# Mutational analysis of a nanobody against a Xenorhabdus bovienii AMP-binding protein

The target is an AMP-binding protein from Xenorhabdus bovienii, of which the sequence used here may represent a single domain. Its site comprises a helix, a C-terminal strand and the loop between them, with the N-terminus nearby. The binder is a 122-residue nanobody.

Target sequence: QASPLSARDRVLQFTAVAFDTAVSEIFPTLAAGATLILRPTHLHIPDTEFNAFLQEQRITVLDVPTAFWHLWVQELAAGRCSFSRYLRTVTV

Starting nanobody: QVQLQESGGGLVQAGGSLRLSCAASGTSGSVNLVGWYRQAPGKERELVAGIASGYLTVYADSVKGRFTISRDNAKNTVYLQMNSLKPEDTAVYYCAVDVNPYYPRRGPYEYWGQGTQVTVSS

This is the structural model for those sequences.
Amino acid sequence: QASPLSARDRVLQFTAVAFDTAVSEIFPTLAAGATLILRPTHLHIPDTEFNAFLQEQRITVLDVPTAFWHLWVQELAAGRCSFSRYLRTVTV
Amino acid sequence: QVQLQESGGGLVQAGGSLRLSCAASGTSGSVNLVGWYRQAPGKERELVAGIASGYLTVYADSVKGRFTISRDNAKNTVYLQMNSLKPEDTAVYYCAVDVNPYYPRRGPYEYWGQGTQVTVSS
């Protein structure tokens, strides 16, 4: 069940900083009092390291590109990883 | 073999609401991946919303904050609550599920429904 952002959320900023992210990611996160976590540039595919990062940082919400989501689901369906239990909502 | 039946589509004015249902039959097992896709005339089918692993909700950016996906495990039924509907939401909506996510197959979903038409008039 999806819910609005709250102060308890930890939001991963997936989009590169050079893109205009202030309106779409940064401001809503700050307005909710949530924590914004920047994605390390080397974590650009949904591999074991990416999923471990989500768990280590307790990410609850993130937006991802459609192609990334499809690859991520393929890895999960193959049984190579599982979603972090902290993760509650993904936007595509 | 799993069969999916969508219902709840129809004609509604912009700003209105509809709730789509997807009932699974053919097995009594749990659904591990479930999603709603939509296809408007002349467009490719796109993800609308989904539930992964029974708890992780997924939304297309275009419907975030307006649509809510949920599941009633006792009825093996998934719902898509669609609020604040816009003419751009007009499409055939398809339910898709995967009851065995580890078995090799094409794409992330194994079974697809026949679709239910949603039409939002201005």
């Amino acid at each position: 069940q999806a819910s609005p952002l709250s102060a308890r959320d930890r939001v991963l900023q997936f989009t590169a900083v050079a893109f205009d992210t202030a309106v779409s990611e940064i401001f809503p996160t700050l307005a909710a009092g949530a924590t914004l976590i920047l994605r390390p540039t080397h974590l650009h595919i949904p591999d074991t390291e990416f999923n471990a990062f989500l768990q280590e940082q307790r990410i609850t919400v993130l937006d991802v590109p459609t192609a990334f989501w499809h690859l991520w689901v393929q890895e999960l369906a193959a049984g190579r990883c599982s979603f972090s239990r902290y993760l509650r909502t993904v936007t595509v | 073999q799993v069969q999916l039946q969508e219902s709840g589509g129809g004609l509604v004015q912009a700003g209105g609401s509809l709730r789509l249902s997807c009932a699974a039959s053919g097995t009594s097992g749990s659904v591990n991946l479930v999603g709603w896709y939509r296809q408007a005339p002349g467009k490719e089918r796109e993800l609308v919303a989904g539930i992964a692993s029974g708890y992780l909700t997924v939304y297309a950016d275009s419907v975030k904050g307006r649509f809510t996906i949920s599941r009633d495990n006792a009825k093996n039924t998934v719902y898509l609550q669609m609020n604040s509907l816009k003419p751009e939401d007009t499409a055939v909506y398809y339910c898709a599920v995967d009851v065995n996510p580890y078995y090799p197959r094409r794409g992330p979903y194994e079974y697809w429904g026949q679709g239910t038409q949603v039409t939002v008039s201005s």

Residues are numbered sequentially along each chain, not by an antibody scheme. All structures and effects are computed rather than measured, with each effect drawn from a comparison of predicted interfaces.

Initially, the binder's CDR2 runs alongside the target's strand, bonding backbone to backbone. Each trial mutates the incumbent, the best binder so far, and is compared with it.

## 1. p.Leu56Tyr/p.Tyr59Leu

The CDR2 pair p.Leu56Tyr/p.Tyr59Leu is predicted to bind far more weakly, and the starting design remains the incumbent. There, Leu56 nestles against target Phe83 and Leu87 through Val90, while Tyr59 touches target Ala2 and Thr89 and forms backbone hydrogen bonds with Val90 and Val92. The variant cannot be placed reliably. Tyrosine may crowd position 56, but either mutation could be responsible.

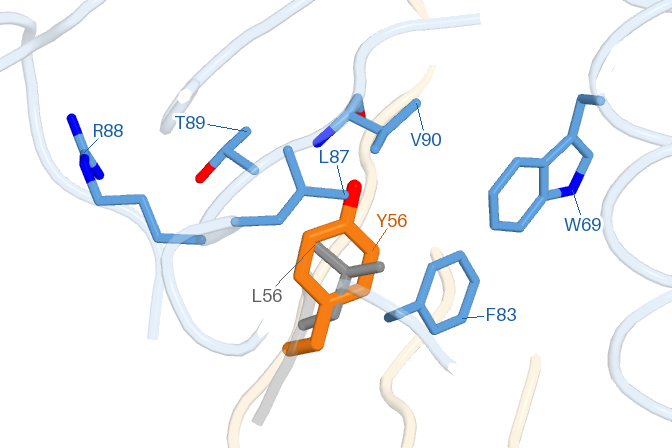
Mutation p.Leu56Tyr is overlaid on the incumbent's pose near target Phe83 and Leu87 to Val90, with the old side chain gray, the new one orange and target residues blue. The close-ups each come from a single predicted structure, whose polar contacts are dashed; the text counts only contacts that most of the models share.

## 2. p.Thr57Glu/p.Pro101Val

With p.Thr57Glu/p.Pro101Val, predicted affinity rises, and this variant becomes the incumbent. In CDR2, Glu57 keeps the backbone pairing with target Arg88 and Val90, trading threonine's additional hydrogen bonds to Arg88 and Thr89 for contact with Gln1 and Ala2. In CDR3, Pro101 only grazed target Ala77 and Ala78, and valine has no lasting contact. The gain cannot be assigned to either mutation alone.

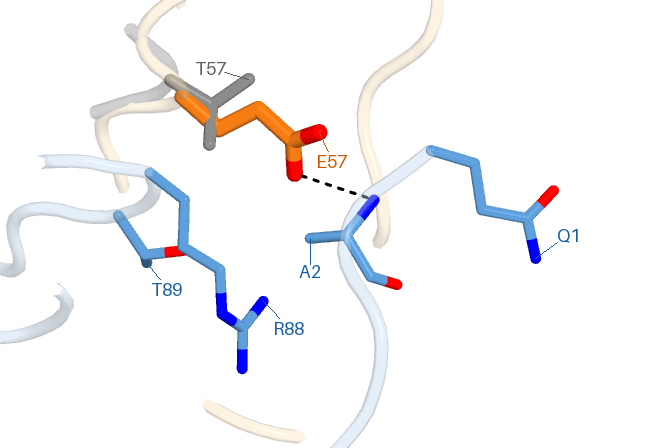
Mutation p.Thr57Glu is shown with target Gln1, Ala2, Arg88 and Thr89.

## 3. p.Glu57His/p.Val58Phe

The combination p.Glu57His/p.Val58Phe is predicted to be severely damaging and is discarded. In the incumbent, Glu57 pairs with the target backbone and Val58 rests against target Trp69. Two adjacent rings may be hard to accommodate in this stretch of CDR2, although the model offers no dependable arrangement to inspect.

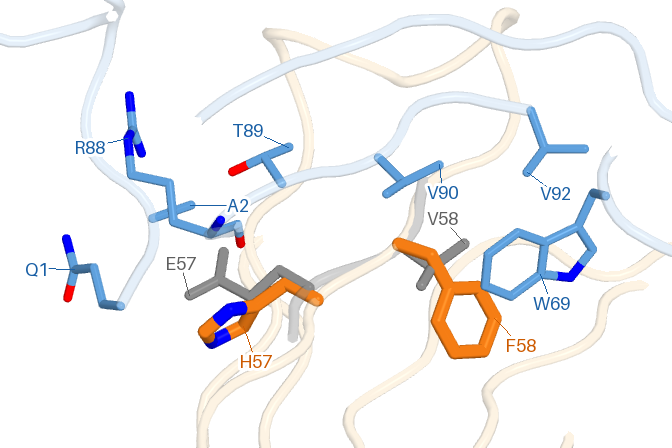
Mutations p.Glu57His/p.Val58Phe are overlaid on the incumbent's pose near target Trp69 and Arg88 to Val90.

## 4. p.Tyr55Gln/p.Val58Tyr

Predicted affinity falls steeply with p.Tyr55Gln/p.Val58Tyr, so the incumbent stands. Binder Tyr55 donates a hydrogen bond to the backbone of target Ser84, whereas the variant's position on the target is uncertain. A ring replacing Val58 beside target Trp69 is again a suspect, but again it is not tested alone.

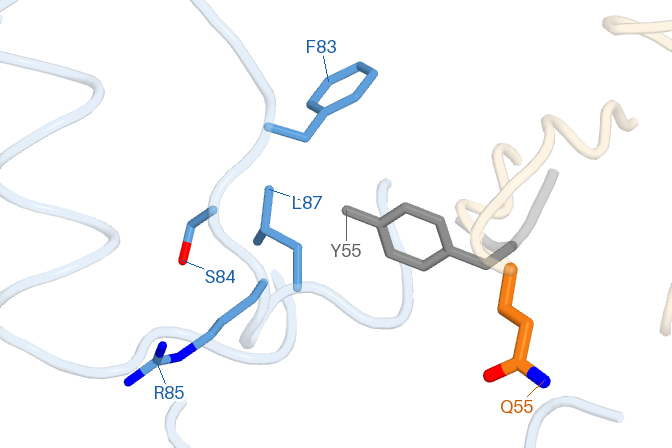
Mutation p.Tyr55Gln is overlaid on the incumbent's pose beside target Phe83, Ser84, Arg85 and Leu87.

## 5. p.Glu57Tyr/p.Arg106Gln

The pair p.Glu57Tyr/p.Arg106Gln is predicted to be tolerated, without displacing the incumbent. Tyr57 loses contact with target Gln1 and Ala2 but keeps the backbone pairing, and Gln106 in CDR3 gives up arginine's contact with target His70. Binder Val58 gains contact with target Val90, while binder Tyr59 leaves Thr89. Position 57 appears to contribute chiefly through its main chain.

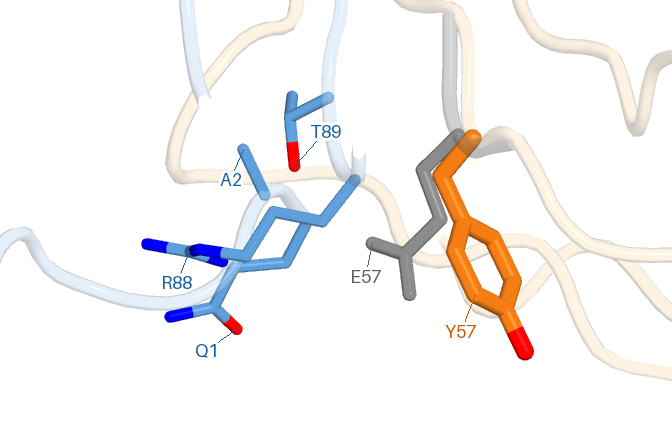
Mutation p.Glu57Tyr is shown with target Gln1, Ala2, Arg88 and Thr89.

## 6. p.Ser53Leu

The single CDR2 mutation p.Ser53Leu is predicted to bind much more weakly and is dropped. Serine only brushes target Phe83, whereas leucine lies against the ring. Such hydrophobic contact would ordinarily help, so the contacts do not explain the loss; the larger side chain may strain the binder's loop.

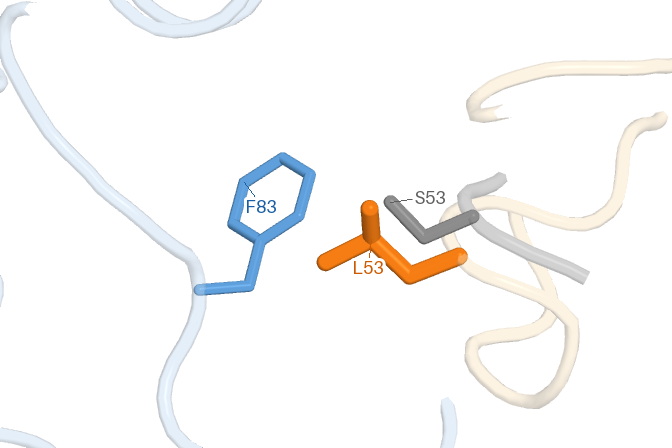
Mutation p.Ser53Leu is shown beside target Phe83.

## 7. p.Leu56Phe

On its own, p.Leu56Phe is predicted to be highly damaging, and the incumbent is retained. Leucine fits against target Phe83 and Leu87 through Val90, but phenylalanine yields no trustworthy complex. Both side chains are hydrophobic, which suggests that the difficulty lies in the size and rigidity of the ring.

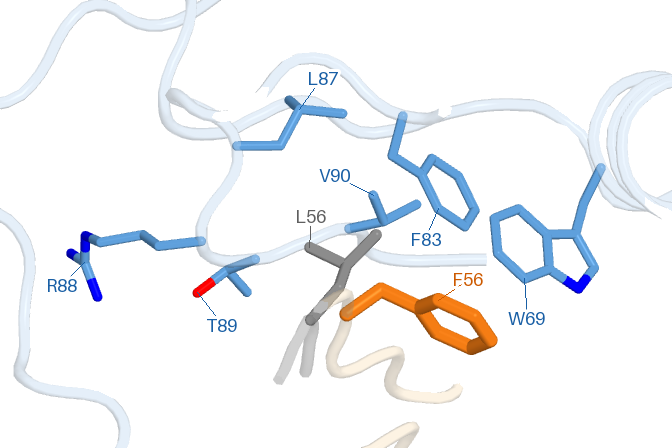
Mutation p.Leu56Phe is overlaid on the incumbent's pose among target Trp69, Phe83 and Leu87 to Val90.

## 8. p.Ser53Tyr/p.Pro104Val

For p.Ser53Tyr/p.Pro104Val, predicted affinity falls sharply, and neither mutation is kept. In the incumbent, Ser53 skims target Phe83 and the backbone of CDR3 Pro104 accepts a hydrogen bond from target Trp69. No binding mode is resolved for the variant. Bulk at position 53 would echo trial 6, though removing proline could also loosen CDR3.

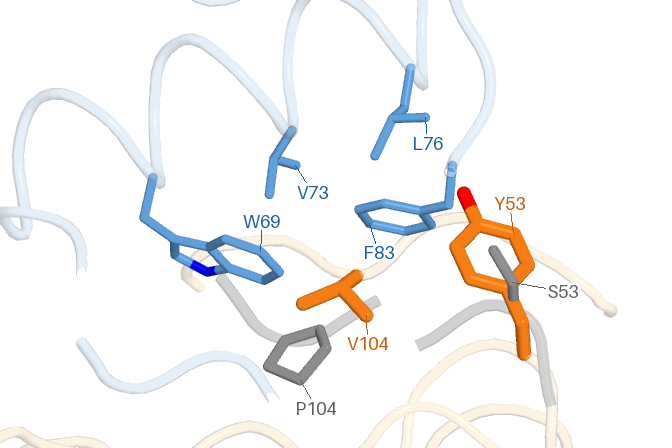
Mutations p.Ser53Tyr/p.Pro104Val are shown with target Trp69, Val73, Leu76 and Phe83.

## 9. p.Leu56Trp/p.Glu57Val

The variant p.Leu56Trp/p.Glu57Val is predicted to bind far more weakly and is set aside. It cannot be positioned with confidence, leaving the fate of Leu56's hydrophobic contacts and Glu57's backbone pairing unknown. Since phenylalanine alone is damaging at position 56, the still larger tryptophan is the likelier cause.

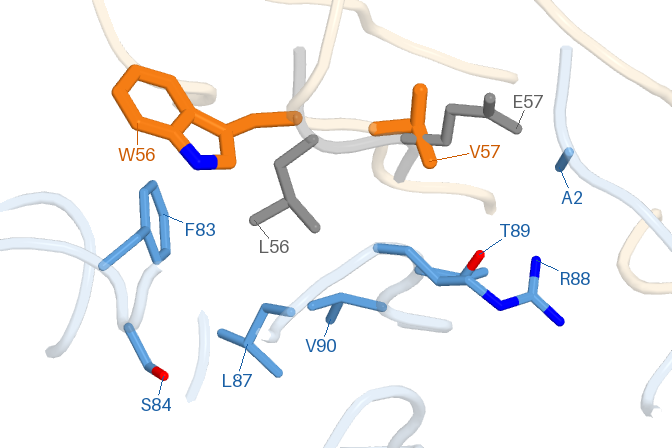
Mutations p.Leu56Trp/p.Glu57Val are overlaid on the incumbent's pose near target Phe83 and Leu87 to Val90.

## 10. p.Leu56Val

Mutation p.Leu56Val is predicted to be advantageous and is carried forward. Valine retains contact with target Phe83 and Leu87 but no longer reaches Arg88, Thr89 or Val90, while binder Ser53 now settles against Phe83. A shorter side chain plausibly lets CDR2 sit more comfortably, and its β-branching suits an extended backbone. Limited space would also account for the aromatic results at this position.

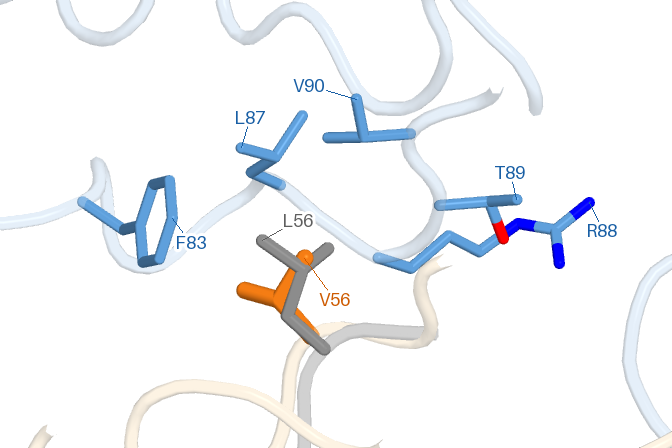
Mutation p.Leu56Val is shown with target Phe83 and Leu87 to Val90.

## 11. p.Tyr55His/p.Glu57Asp

With p.Tyr55His/p.Glu57Asp, predicted affinity falls, and the incumbent is unchanged. His55 keeps the hydrogen bond to the backbone of target Ser84 but loses tyrosine's bond to Phe83 and its contact with Arg85. Asp57 preserves the strand pairing and adds a hydrogen bond to the backbone of target Ala2. The cost of each mutation cannot be separated.

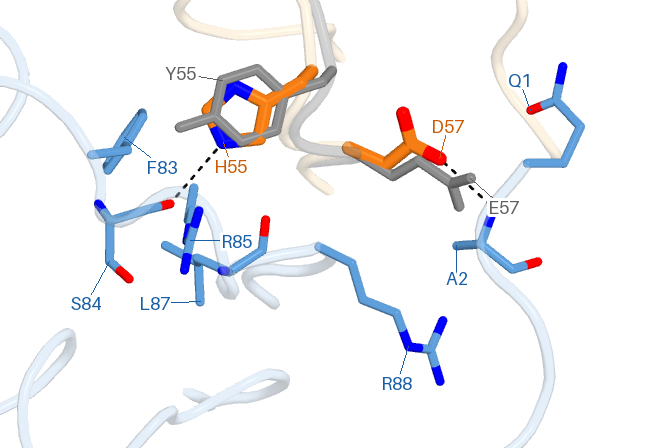
Mutations p.Tyr55His/p.Glu57Asp are shown with target Ala2, Phe83, Ser84, Arg85 and Arg88.

## 12. p.Leu33Tyr/p.Asp98Leu

The pair p.Leu33Tyr/p.Asp98Leu is predicted to bind more tightly and becomes the incumbent. Neither original residue touches the target consistently. Now Tyr33 in CDR1 lies against target Trp69 and Val73, and Leu98 in CDR3 covers Val73, Gln74 and Ala77. Burying this largely nonpolar helix face probably drives the gain, though the two contributions are not isolated.

The binder also shifts. Its framework Tyr37 contacts and hydrogen-bonds to target His70, and its Leu47 reaches Thr66. Target Asp63 loses both a salt bridge with binder Lys64 and an unfavorable approach by binder Asp61.

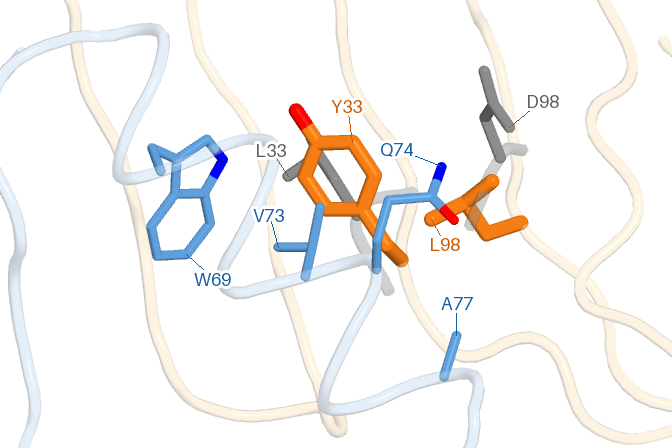
Mutations p.Leu33Tyr/p.Asp98Leu are shown with target Trp69, Val73, Gln74 and Ala77, the old binder overlaid on the new pose.

## 13. p.Tyr55Leu/p.Asn100Thr

Predicted affinity is essentially unchanged by p.Tyr55Leu/p.Asn100Thr, which is not adopted. Leu55 forfeits tyrosine's bonds to the target's Phe83 and Ser84 backbone and its Arg85 contact, merely grazing Arg88. In CDR3, Thr100 preserves asparagine's hydrogen bond to the backbone of target Ala77, and Arg105 gains one to that of Ala78. Tyr55 thus seems dispensable here, perhaps because the new bond compensates.

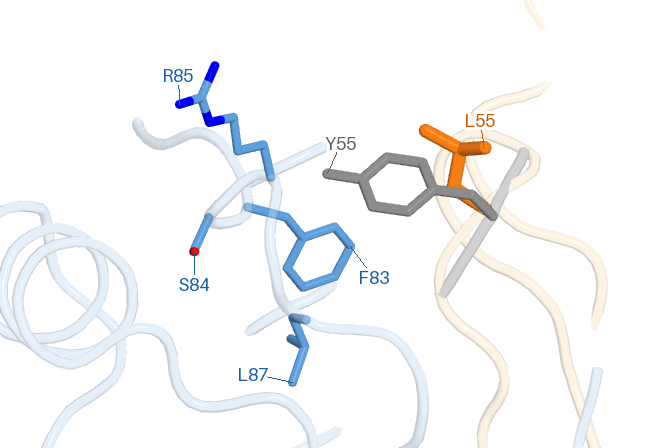
Mutation p.Tyr55Leu is shown beside target Phe83, Ser84, Arg85 and Leu87.

## 14. p.Glu57Thr/p.Asn100Ser

The combination p.Glu57Thr/p.Asn100Ser is predicted to be tolerated, and the incumbent stays. Restored Thr57 regains its extra hydrogen bonds to target Arg88 and Thr89, while binder Tyr55 loses its bond to Phe83. Ser100 still bonds to the backbone of target Ala77. Glutamate therefore appears unnecessary at position 57 in this background, and several small polar residues serve at position 100.

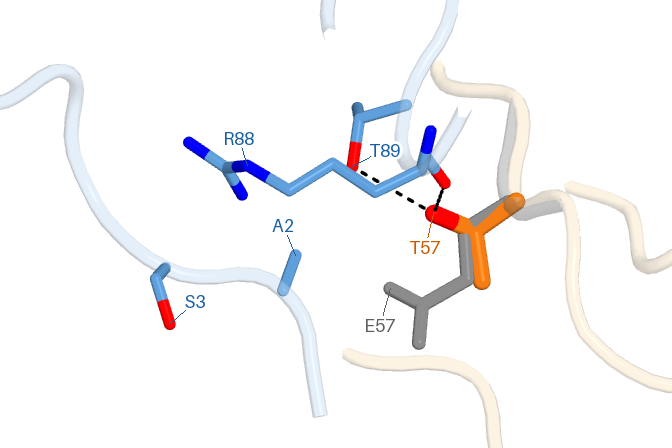
Mutation p.Glu57Thr is shown with target Ala2, Ser3, Arg88 and Thr89.

## 15. p.Val58Phe/p.Tyr59Arg

The variant p.Val58Phe/p.Tyr59Arg is predicted to bind more weakly and is not retained. Phe58 touches target Trp69 and Val90 but loses Val92. Arg59 keeps the backbone pairing and Thr89 contact, adding a hydrogen bond to target Thr91. Binder Tyr37 and Leu47 disengage from target His70 and Thr66, respectively, perhaps because the ring at position 58 props the surfaces apart.

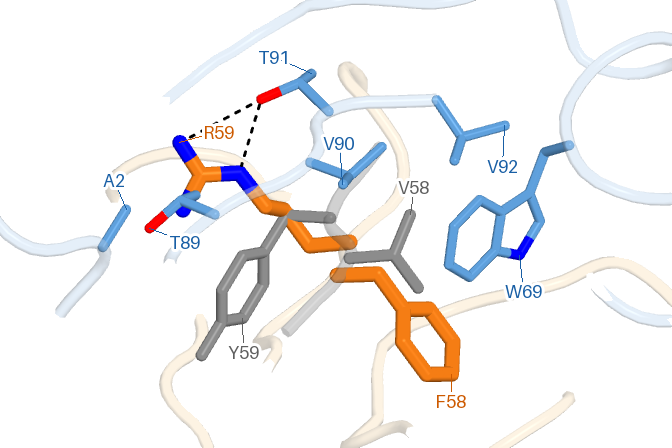
Mutations p.Val58Phe/p.Tyr59Arg are shown with target Trp69 and Thr89 to Val92.

## 16. p.Asn32Gln

In CDR1, p.Asn32Gln is predicted to be neutral, so asparagine remains. Both amides rest against target Ala77, suggesting room for an extra methylene. Binder Tyr37 no longer lies against target His70, and binder Leu47 leaves Thr66, without evident cost.

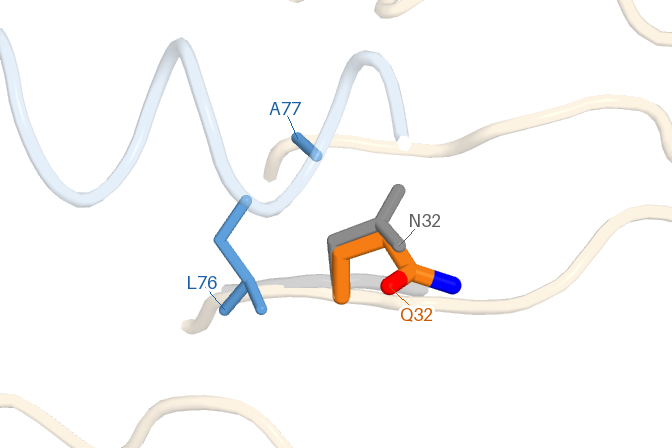
Mutation p.Asn32Gln is shown beside target Leu76 and Ala77.

## 17. p.Asn32Ser/p.Tyr33His

Predicted affinity falls with p.Asn32Ser/p.Tyr33His, leaving the incumbent in place. Ser32 touches target Leu76 as well as Ala77, but His33 keeps only Val73 and loses Trp69. The framework contacts with target His70 and Thr66 also disappear. A smaller, more polar ring probably covers the helix less well, although serine may share responsibility.

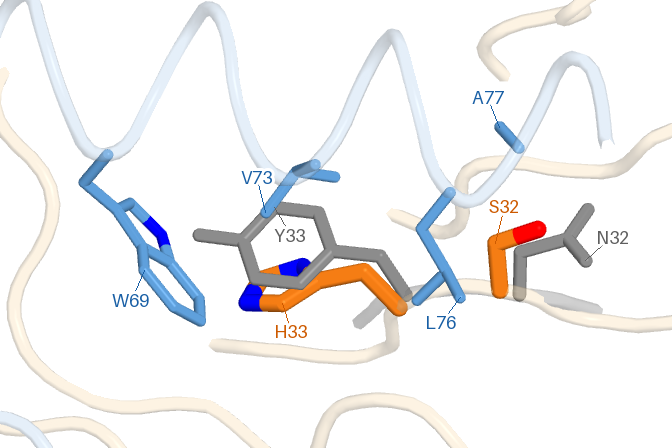
Mutations p.Asn32Ser/p.Tyr33His are shown with target Trp69, Val73, Leu76 and Ala77.

## The final design and the target's preferences

The best design is that of trial 12, carrying p.Leu33Tyr/p.Leu56Val/p.Thr57Glu/p.Asp98Leu/p.Pro101Val. It is predicted to bind far more tightly than the starting nanobody, with moderate confidence in the modelled interface.

Final sequence: QVQLQESGGGLVQAGGSLRLSCAASGTSGSVNYVGWYRQAPGKERELVAGIASGYVEVYADSVKGRFTISRDNAKNTVYLQMNSLKPEDTAVYYCAVLVNVYYPRRGPYEYWGQGTQVTVSS

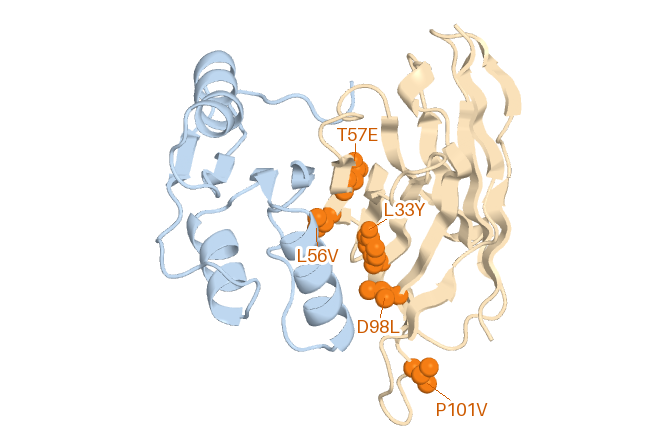
The final complex is shown with the target pale blue, the binder pale orange and side chains that differ from the start as orange spheres.

The predictions favor a binder that pairs with the target's strand while covering its helix. Binder positions 57, 59 and 61 supply backbone hydrogen bonds to target Arg88, Val90 and Val92, and position 57 accepts glutamate, threonine or tyrosine in the combinations tested. Between strand and helix, compact side chains are preferred: serine at 53 and valine at 56 against target Phe83, and valine at 58 against Trp69, Val90 and Val92.

On the helix, the predictions favor Tyr33 and Leu98 together over target Trp69, Val73 and Ala77, with a small polar residue at 100 bonding to the Ala77 backbone. They argue against enlarging position 53 or placing an aromatic ring at 56 and, less certainly because it is never changed alone, at 58.